A glycine sits partway along one surface helix of this target, a putative NAD(P)H nitroreductase from Actinomycetota. With no side chain, it leaves a dip among larger neighbors, including an isoleucine, a leucine and several charged residues. Facing this patch is a 63-residue helical minibinder.

Target sequence: MTTIDAFTQLARGRRTSLVMESDRSVDHDIIDQLCELASWAPSHKRTWPWRFASFTGDGRSRLGTTMATDMADADFGDEAKRIKTQGKYLRAPAVVVVGCEPHPNEMLHLENRDAVAAAIQNLLLGATALGLASFWSTPALTRPPKVLELCGFSPDDRIVGVIYLGWPGGTCPVPERDPVEVVRIEQ

Starting binder: NEELEERKKIYEKMLRQVYMMEDILEENKEENSPEAKALAKILEIIIVLLTKEIQKIEEELKQ

Predicted structure:
């Protein structure tokens, strides 16, 4: 198998899934490896704007309680949504919160966000290569101050994604994709 | 307490199952059906109740 064939198989095989074994943990060394891999994404002016915090065991409950507290302080969501948020991170044995350094210039701020998204995609491809299921969700709040503190992030950082990781508990269907057209300009 | 830890594991499994049911309901796109709306509310209630039970167990285990 050529390098391009292996990468093609990997990229096509990555799936969004929360179908995971509940009793099987994800080693911290694996999480560290994935975050290190993510850090090889390109960033304009080499800002390296990504931040990572991992949560396992009861840490997942602490993340949920902390996010729900930030939601309550921000008057965001009703009581049912806040309680639901307290438990939502229990859906995987490991959860990685991914933060982004902001920039006062709007264009460079967008570029930092783009760099973090590229880092997340590297993380997801790495998880797929190791045989893990993964799911990239958006947080209830993007600037939750107590969650940022819990993660060890700067209070000015933004949360770009919450990544669920676990060993697969079943198969995921392969969706069809629309064909891609490339407009060709040769003159 | 070993019994509390086992009960917590059961509730976590149940919580994951109810979330998967919620996803299936959303994917079937019967959003305007009164039956689908009623089921979605029931699933939310179950998620809330299971989350509260897990938190109660976690608090007891800290003592």

Every structure and outcome here is computed by prediction, and none is measured. Each design makes one substitution in the baseline, the best binder so far.

At the start, the binder's first helix lays Leu15 and Tyr19 along the target stretch from Lys84 to Arg91, which includes that glycine, Gly87. Binder Lys8, Glu12, Lys13 and Glu22 form salt bridges with target Asp58, Arg60, Asp23 and Lys84, respectively. The second helix runs past target Ala80, Ile83 and Gln86 toward Ser61.

## Tyrosine at 48

If tyrosine in place of the binder's Val48 were the only change, would binding stay the same?

Prediction: No, it would fall sharply.

Val48, on the second helix, rests against target Ala80 and Ile83. With tyrosine, the model finds no convincing way to dock the binder. A plausible reading is that this small hydrophobic patch suits a compact side chain and cannot accommodate a long, rigid ring.

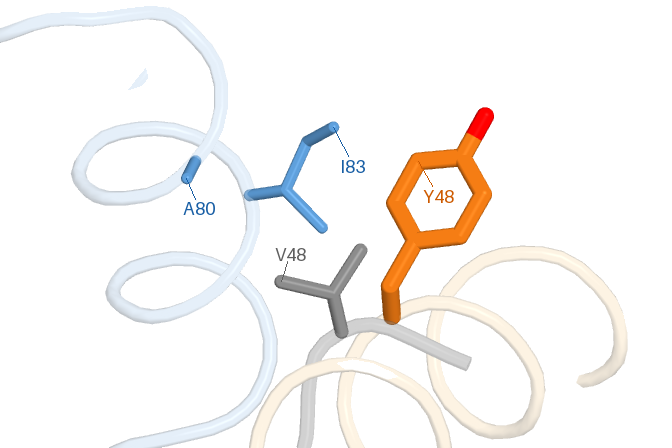
Tyrosine in place of Val48 near target Ala80 and Ile83, with the old side chain gray, the new one orange and target residues blue. Dashes in these pictures mark polar contacts in a single prediction; the text goes by what most predictions agree on, which may be fewer bonds.

## Alanine at 16

Is alanine in place of the binder's Arg16 worth making?

Prediction: Not for binding, which is expected to stay about level.

Arg16 lies against target Ser22, Arg91 and Ala92 and hydrogen bonds to the backbone of Leu90, but it also brings a positive charge close to target Arg60. Alanine only grazes Arg91. Relief from that repulsion may offset the lost contacts. Arginine stays.

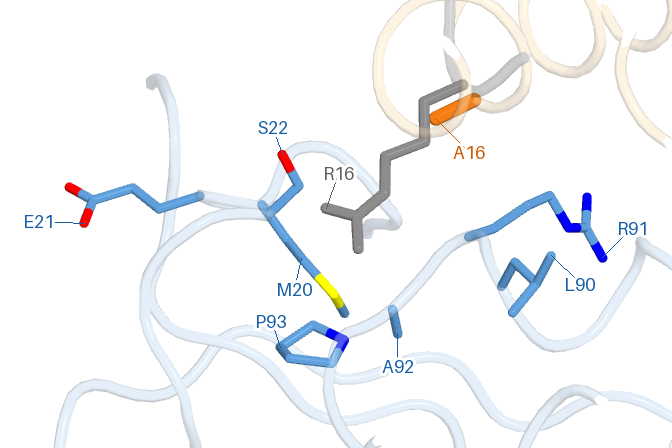
Alanine in place of Arg16, with target Ser22, Leu90, Arg91 and Ala92 among the residues shown.

## Lysine at 58

True or false: lysine in place of the binder's Glu58 would outperform the baseline.

Prediction: False, it would do far worse.

Glu58 hydrogen bonds to target Ser61 while sitting near the like-charged target Asp58. Reversing the charge looks attractive on paper, yet no reliable complex emerges. The serine bond may matter more than the repulsion, or lysine may fit poorly among the binder's own charges.

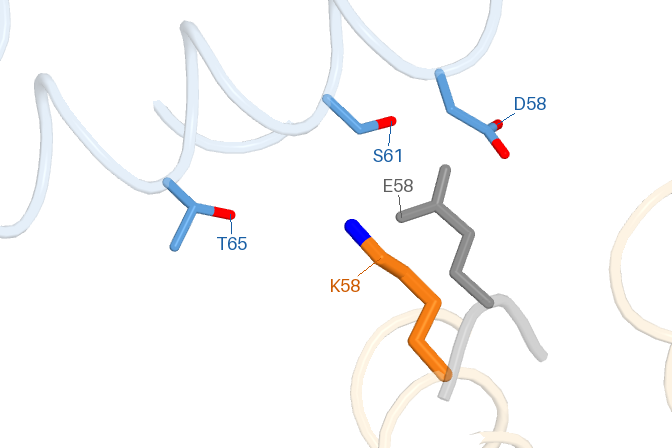
Lysine in place of Glu58 beside target Asp58, Ser61 and Thr65.

## Isoleucine at 20

In which direction does isoleucine in place of the binder's Met20 push binding?

Prediction: Downward.

Met20, on the first helix, just brushes Val19 in a target loop. Isoleucine makes no consistent contact at all, and binder Arg16 loses its packing on target Ala92, though it gains a backbone hydrogen bond to Ser22. Isoleucine branches right next to the backbone, which may keep its bulk too far from the loop.

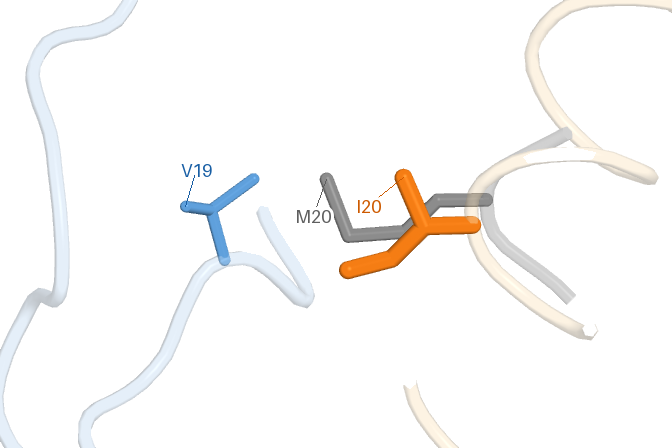
Isoleucine in place of Met20, shown with target Val19.

## Leucine at 20

Should leucine in place of the binder's Met20 count as a gain for binding?

Prediction: Yes, it gains.

Where methionine skims target Val19, leucine settles against the neighboring Leu18. Binder Arg16 also picks up a hydrogen bond to the backbone of target Glu21. Leucine branches one carbon farther out than isoleucine and is less flexible than methionine, which probably helps it present a firm hydrophobic surface to the loop. Leu20 joins the baseline.

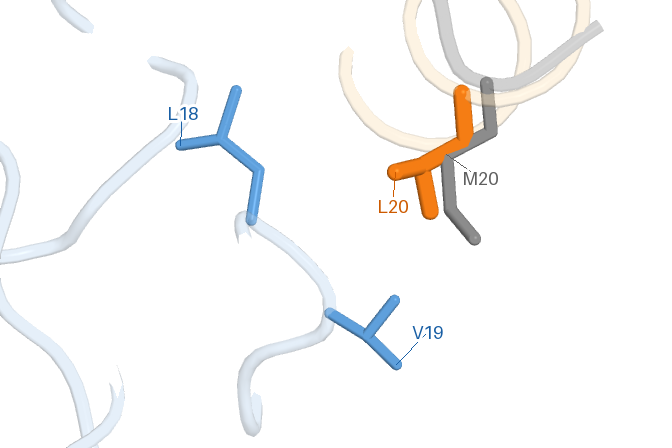
Leucine in place of Met20 beside target Leu18 and Val19.

## Asparagine at 51

Does asparagine in place of the binder's Thr51 enhance affinity over the baseline?

Prediction: No, affinity is diminished.

Thr51 nestles against target Ile83 and Gln86. Asparagine keeps Ile83 and trades Gln86 for a hydrogen bond to the Gly87 backbone. The first helix gains some contacts, but binder Glu12 loses its salt bridge to target Arg60, and binder Leu15 slips off target Leu90. The new polar contacts apparently do not repay those losses.

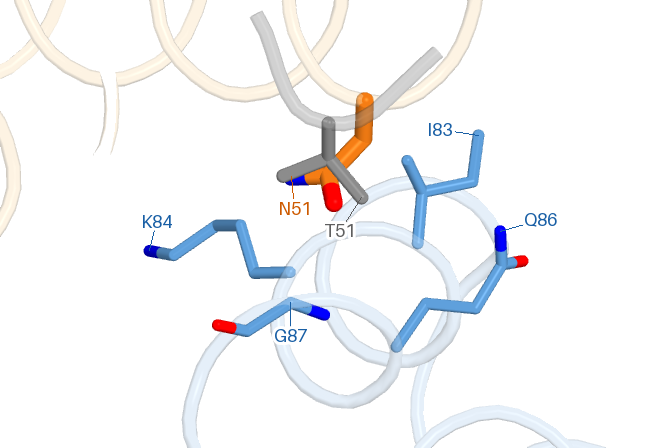
Asparagine in place of Thr51 near target Ile83, Gln86 and Gly87.

## Methionine at 48

Would binding hold steady with methionine in place of the binder's Val48?

Prediction: No, it would decrease.

Methionine touches the same target residues as valine, Ala80 and Ile83, so the contacts do not explain the drop. Taken with the tyrosine design, it suggests that extra size is unwelcome here, with a flexible chain tolerated better than a ring.

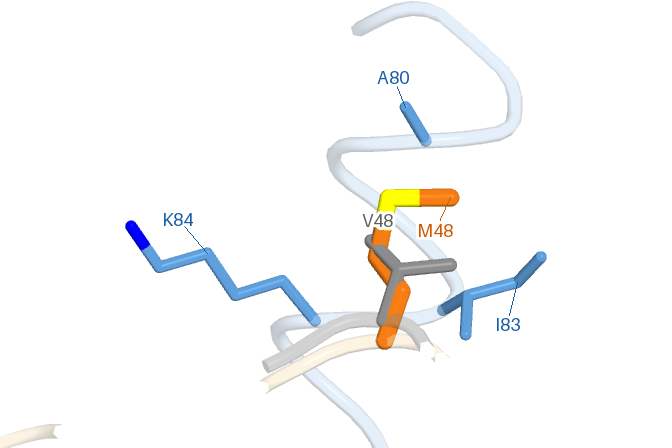
Methionine in place of Val48 with target Ala80, Ile83 and Lys84.

## Phenylalanine at 15

Would phenylalanine in place of the binder's Leu15 pay off?

Prediction: Probably not, since binding is expected to fall.

In the baseline, Leu15 leans on target Leu90. Phenylalanine covers both Leu90 and Gly87, and new salt bridges appear elsewhere. However, binder Glu12 loses contact with Leu90, and binder Tyr19 loses its hydrogen bond to the target's Lys84 backbone. The ring may be nudging its neighbors out of position.

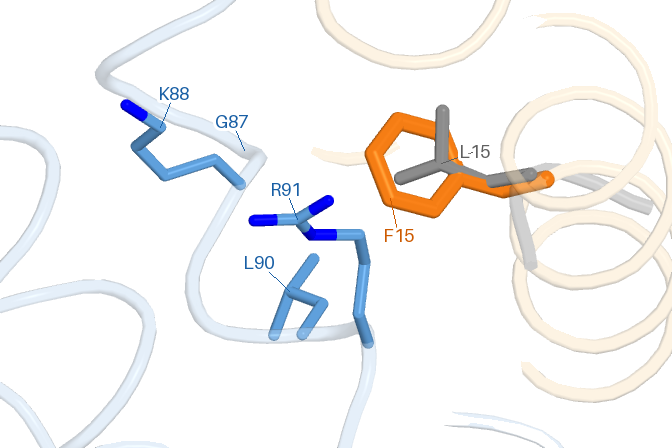
Phenylalanine in place of Leu15 near target Gly87, Lys88, Leu90 and Arg91.

## Tyrosine at 16

True or false: tyrosine in place of the binder's Arg16 would beat the baseline.

Prediction: False, it would fall far short.

Arg16 now hydrogen bonds to the backbones of target Glu21 and Leu90 and lies against Arg91 and Ala92. With tyrosine, the binder has no dependable placement. Because alanine was tolerated, albeit in an earlier baseline, losing arginine is unlikely to be the whole cause. More likely, a stiff ring fits badly between the target's loop and helix.

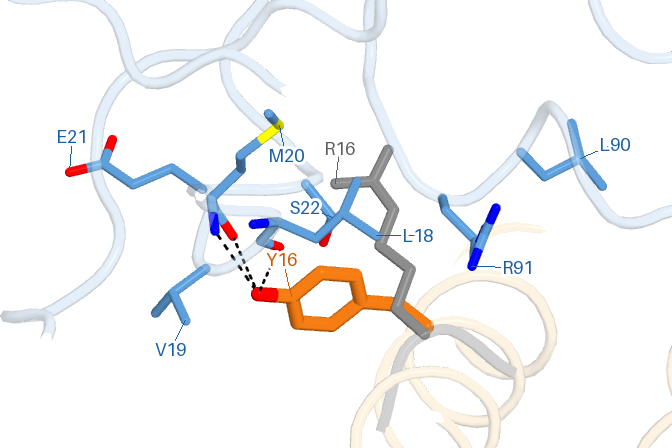
Tyrosine in place of Arg16, shown with target residues Leu18 to Ser22, Leu90 and Arg91.

## Leucine at 47

Which way does leucine in place of the binder's Ile47 move binding?

Prediction: Neither way, it stays about where it was.

Both side chains rest on target Lys84, whose long carbon stem can serve as a hydrophobic surface. Binder Leu15 loses its contact with target Leu90, with no evident cost. Branching seems to matter less here than at position 20, and the baseline keeps isoleucine.

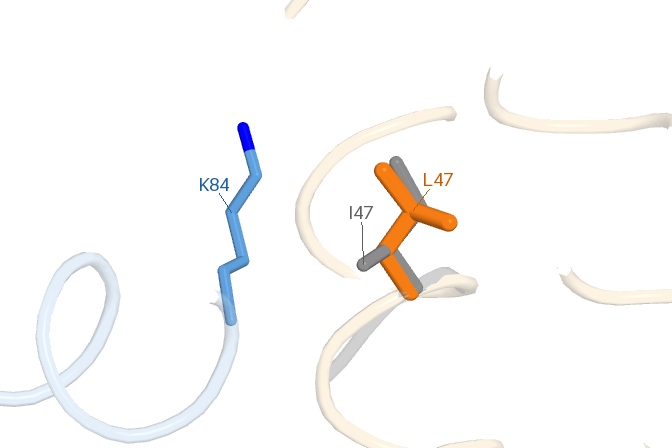
Leucine in place of Ile47 next to target Lys84.

## Tyrosine at 15

Is tyrosine in place of the binder's Leu15 a gain-of-binding substitution?

Prediction: No, it loses binding.

Tyrosine keeps leucine's contact with target Leu90, adds Gly87, and hydrogen bonds to the backbones of Gly87 and Lys88. As with phenylalanine, binder Tyr19 gives up its bond to target Lys84. Both aromatics make more contacts than leucine yet fare worse, which points to a problem of shape.

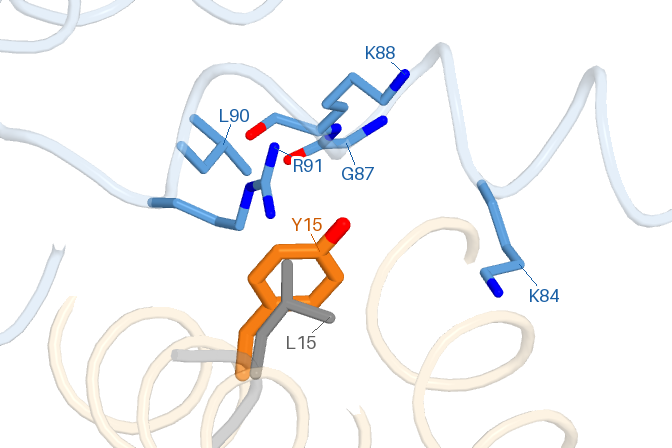
Tyrosine in place of Leu15 among target Lys84, Gly87, Lys88, Leu90 and Arg91.

## Glycine at 15

Does glycine in place of the binder's Leu15 improve affinity?

Prediction: No, affinity is greatly reduced.

Glycine removes the side chain that meets target Leu90, and the model can no longer place the binder with confidence. It probably leaves a gap and may also loosen the helix. With rings disfavored too, this position appears to need a medium-sized hydrophobic residue.

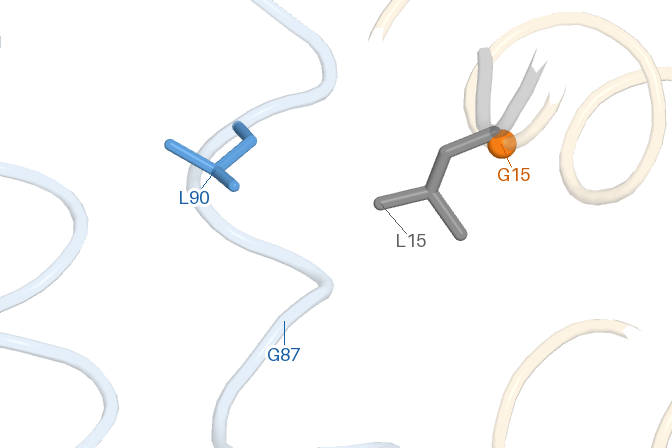
Glycine in place of Leu15, shown with target Gly87 and Leu90.

## Aspartate at 12

With aspartate in place of the binder's Glu12, would binding be unchanged?

Prediction: No, it would drop steeply.

Glu12 forms a salt bridge with target Arg60 and also touches Leu90. Aspartate has the same charge but is one carbon shorter, and it yields no trustworthy docked structure. It may be unable to reach the arginine, and it is also less favorable in a helix.

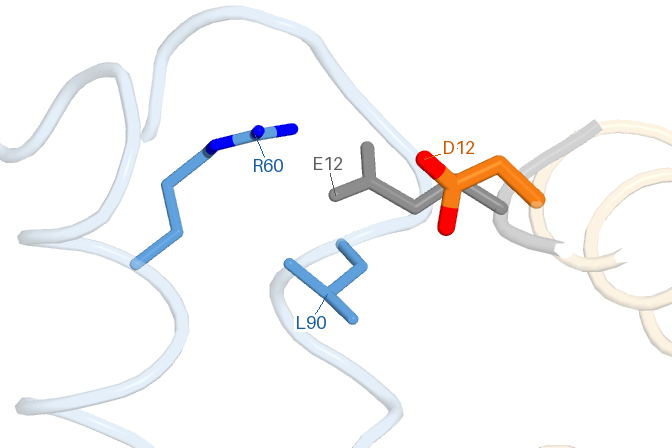
Aspartate in place of Glu12 near target Arg60 and Leu90.

## Phenylalanine at 19

Is phenylalanine in place of the binder's Tyr19 worthwhile?

Prediction: Probably, yes, as a gain in binding is expected.

Tyr19 lies on target Lys88 and Arg91 and hydrogen bonds to the Lys84 backbone. Phenylalanine gives up that bond but packs against Lys84, Gly87, Lys88 and Arg91. Binder Thr51 also reaches Gly87, while binder Glu12 leaves target Leu90. Without the hydroxyl, the ring can apparently settle into the dip over the glycine, framed by the stems of the basic residues. Phe19 is carried forward.

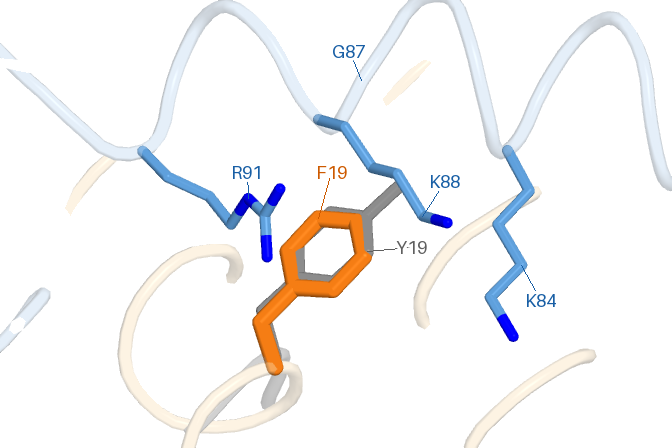
Phenylalanine in place of Tyr19 with target Lys84, Gly87, Lys88 and Arg91.

## Phenylalanine at 55

True or false: phenylalanine in place of the binder's Gln55 would bind better than the baseline.

Prediction: True, it would outperform it.

Gln55, on the second helix, hydrogen bonds to target Gln86. Phenylalanine instead lies against both Gln86 and Ser61. An exposed hydrogen bond competes with water and often contributes little, so covering more surface may be the better trade, even between polar residues. Phe55 is kept.

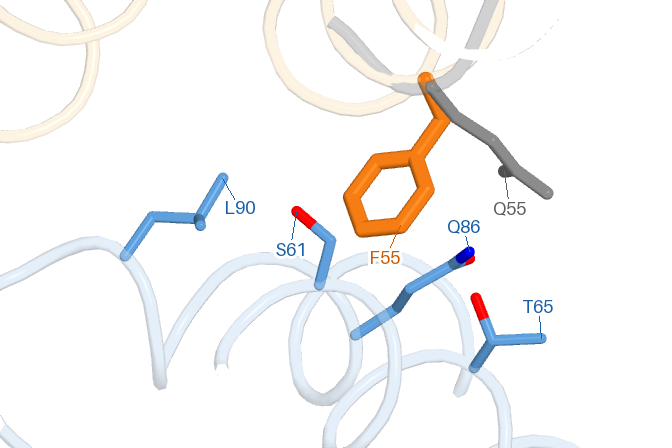
Phenylalanine in place of Gln55 near target Ser61, Thr65, Gln86 and Leu90.

## What this target wants

The best design combines Phe19, Leu20 and Phe55. It is predicted to bind far better than the starting binder, with a confidently modelled interface.

Final binder: NEELEERKKIYEKMLRQVFLMEDILEENKEENSPEAKALAKILEIIIVLLTKEIFKIEEELKQ

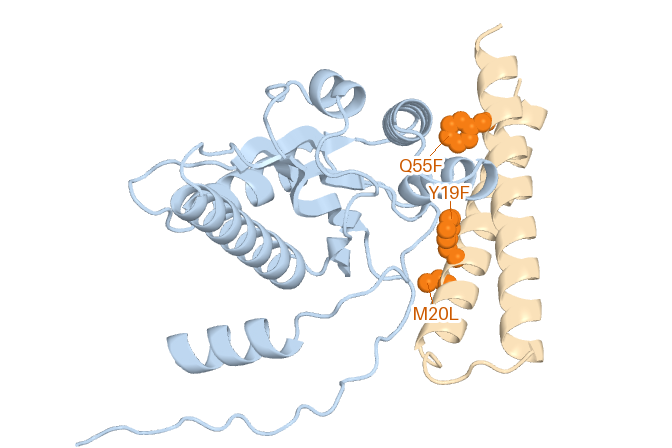
The final complex, with the target pale blue, the binder pale orange and the side chains that differ from the start as orange spheres.

On the binder's first helix, the predictions favor a hydrophobic core: leucine at 15 against target Leu90, phenylalanine at 19 over Gly87, and leucine at 20 against Leu18 and Val19. Position 12 needs glutamate, probably for its reach to target Arg60, while 16 accepts arginine or alanine.

On the second helix, they favor compact valine at 48 and threonine at 51 against target Ile83, with isoleucine or leucine at 47 on Lys84. Near target Ser61, they prefer phenylalanine at 55 and glutamate at 58.

The modelling argues against the rings tried at binder positions 15, 16 and 48, as well as glycine at 15, aspartate at 12, isoleucine at 20, methionine at 48, asparagine at 51 and lysine at 58. Across these designs, well-fitted packing is predicted to serve this target better than extra hydrogen bonds.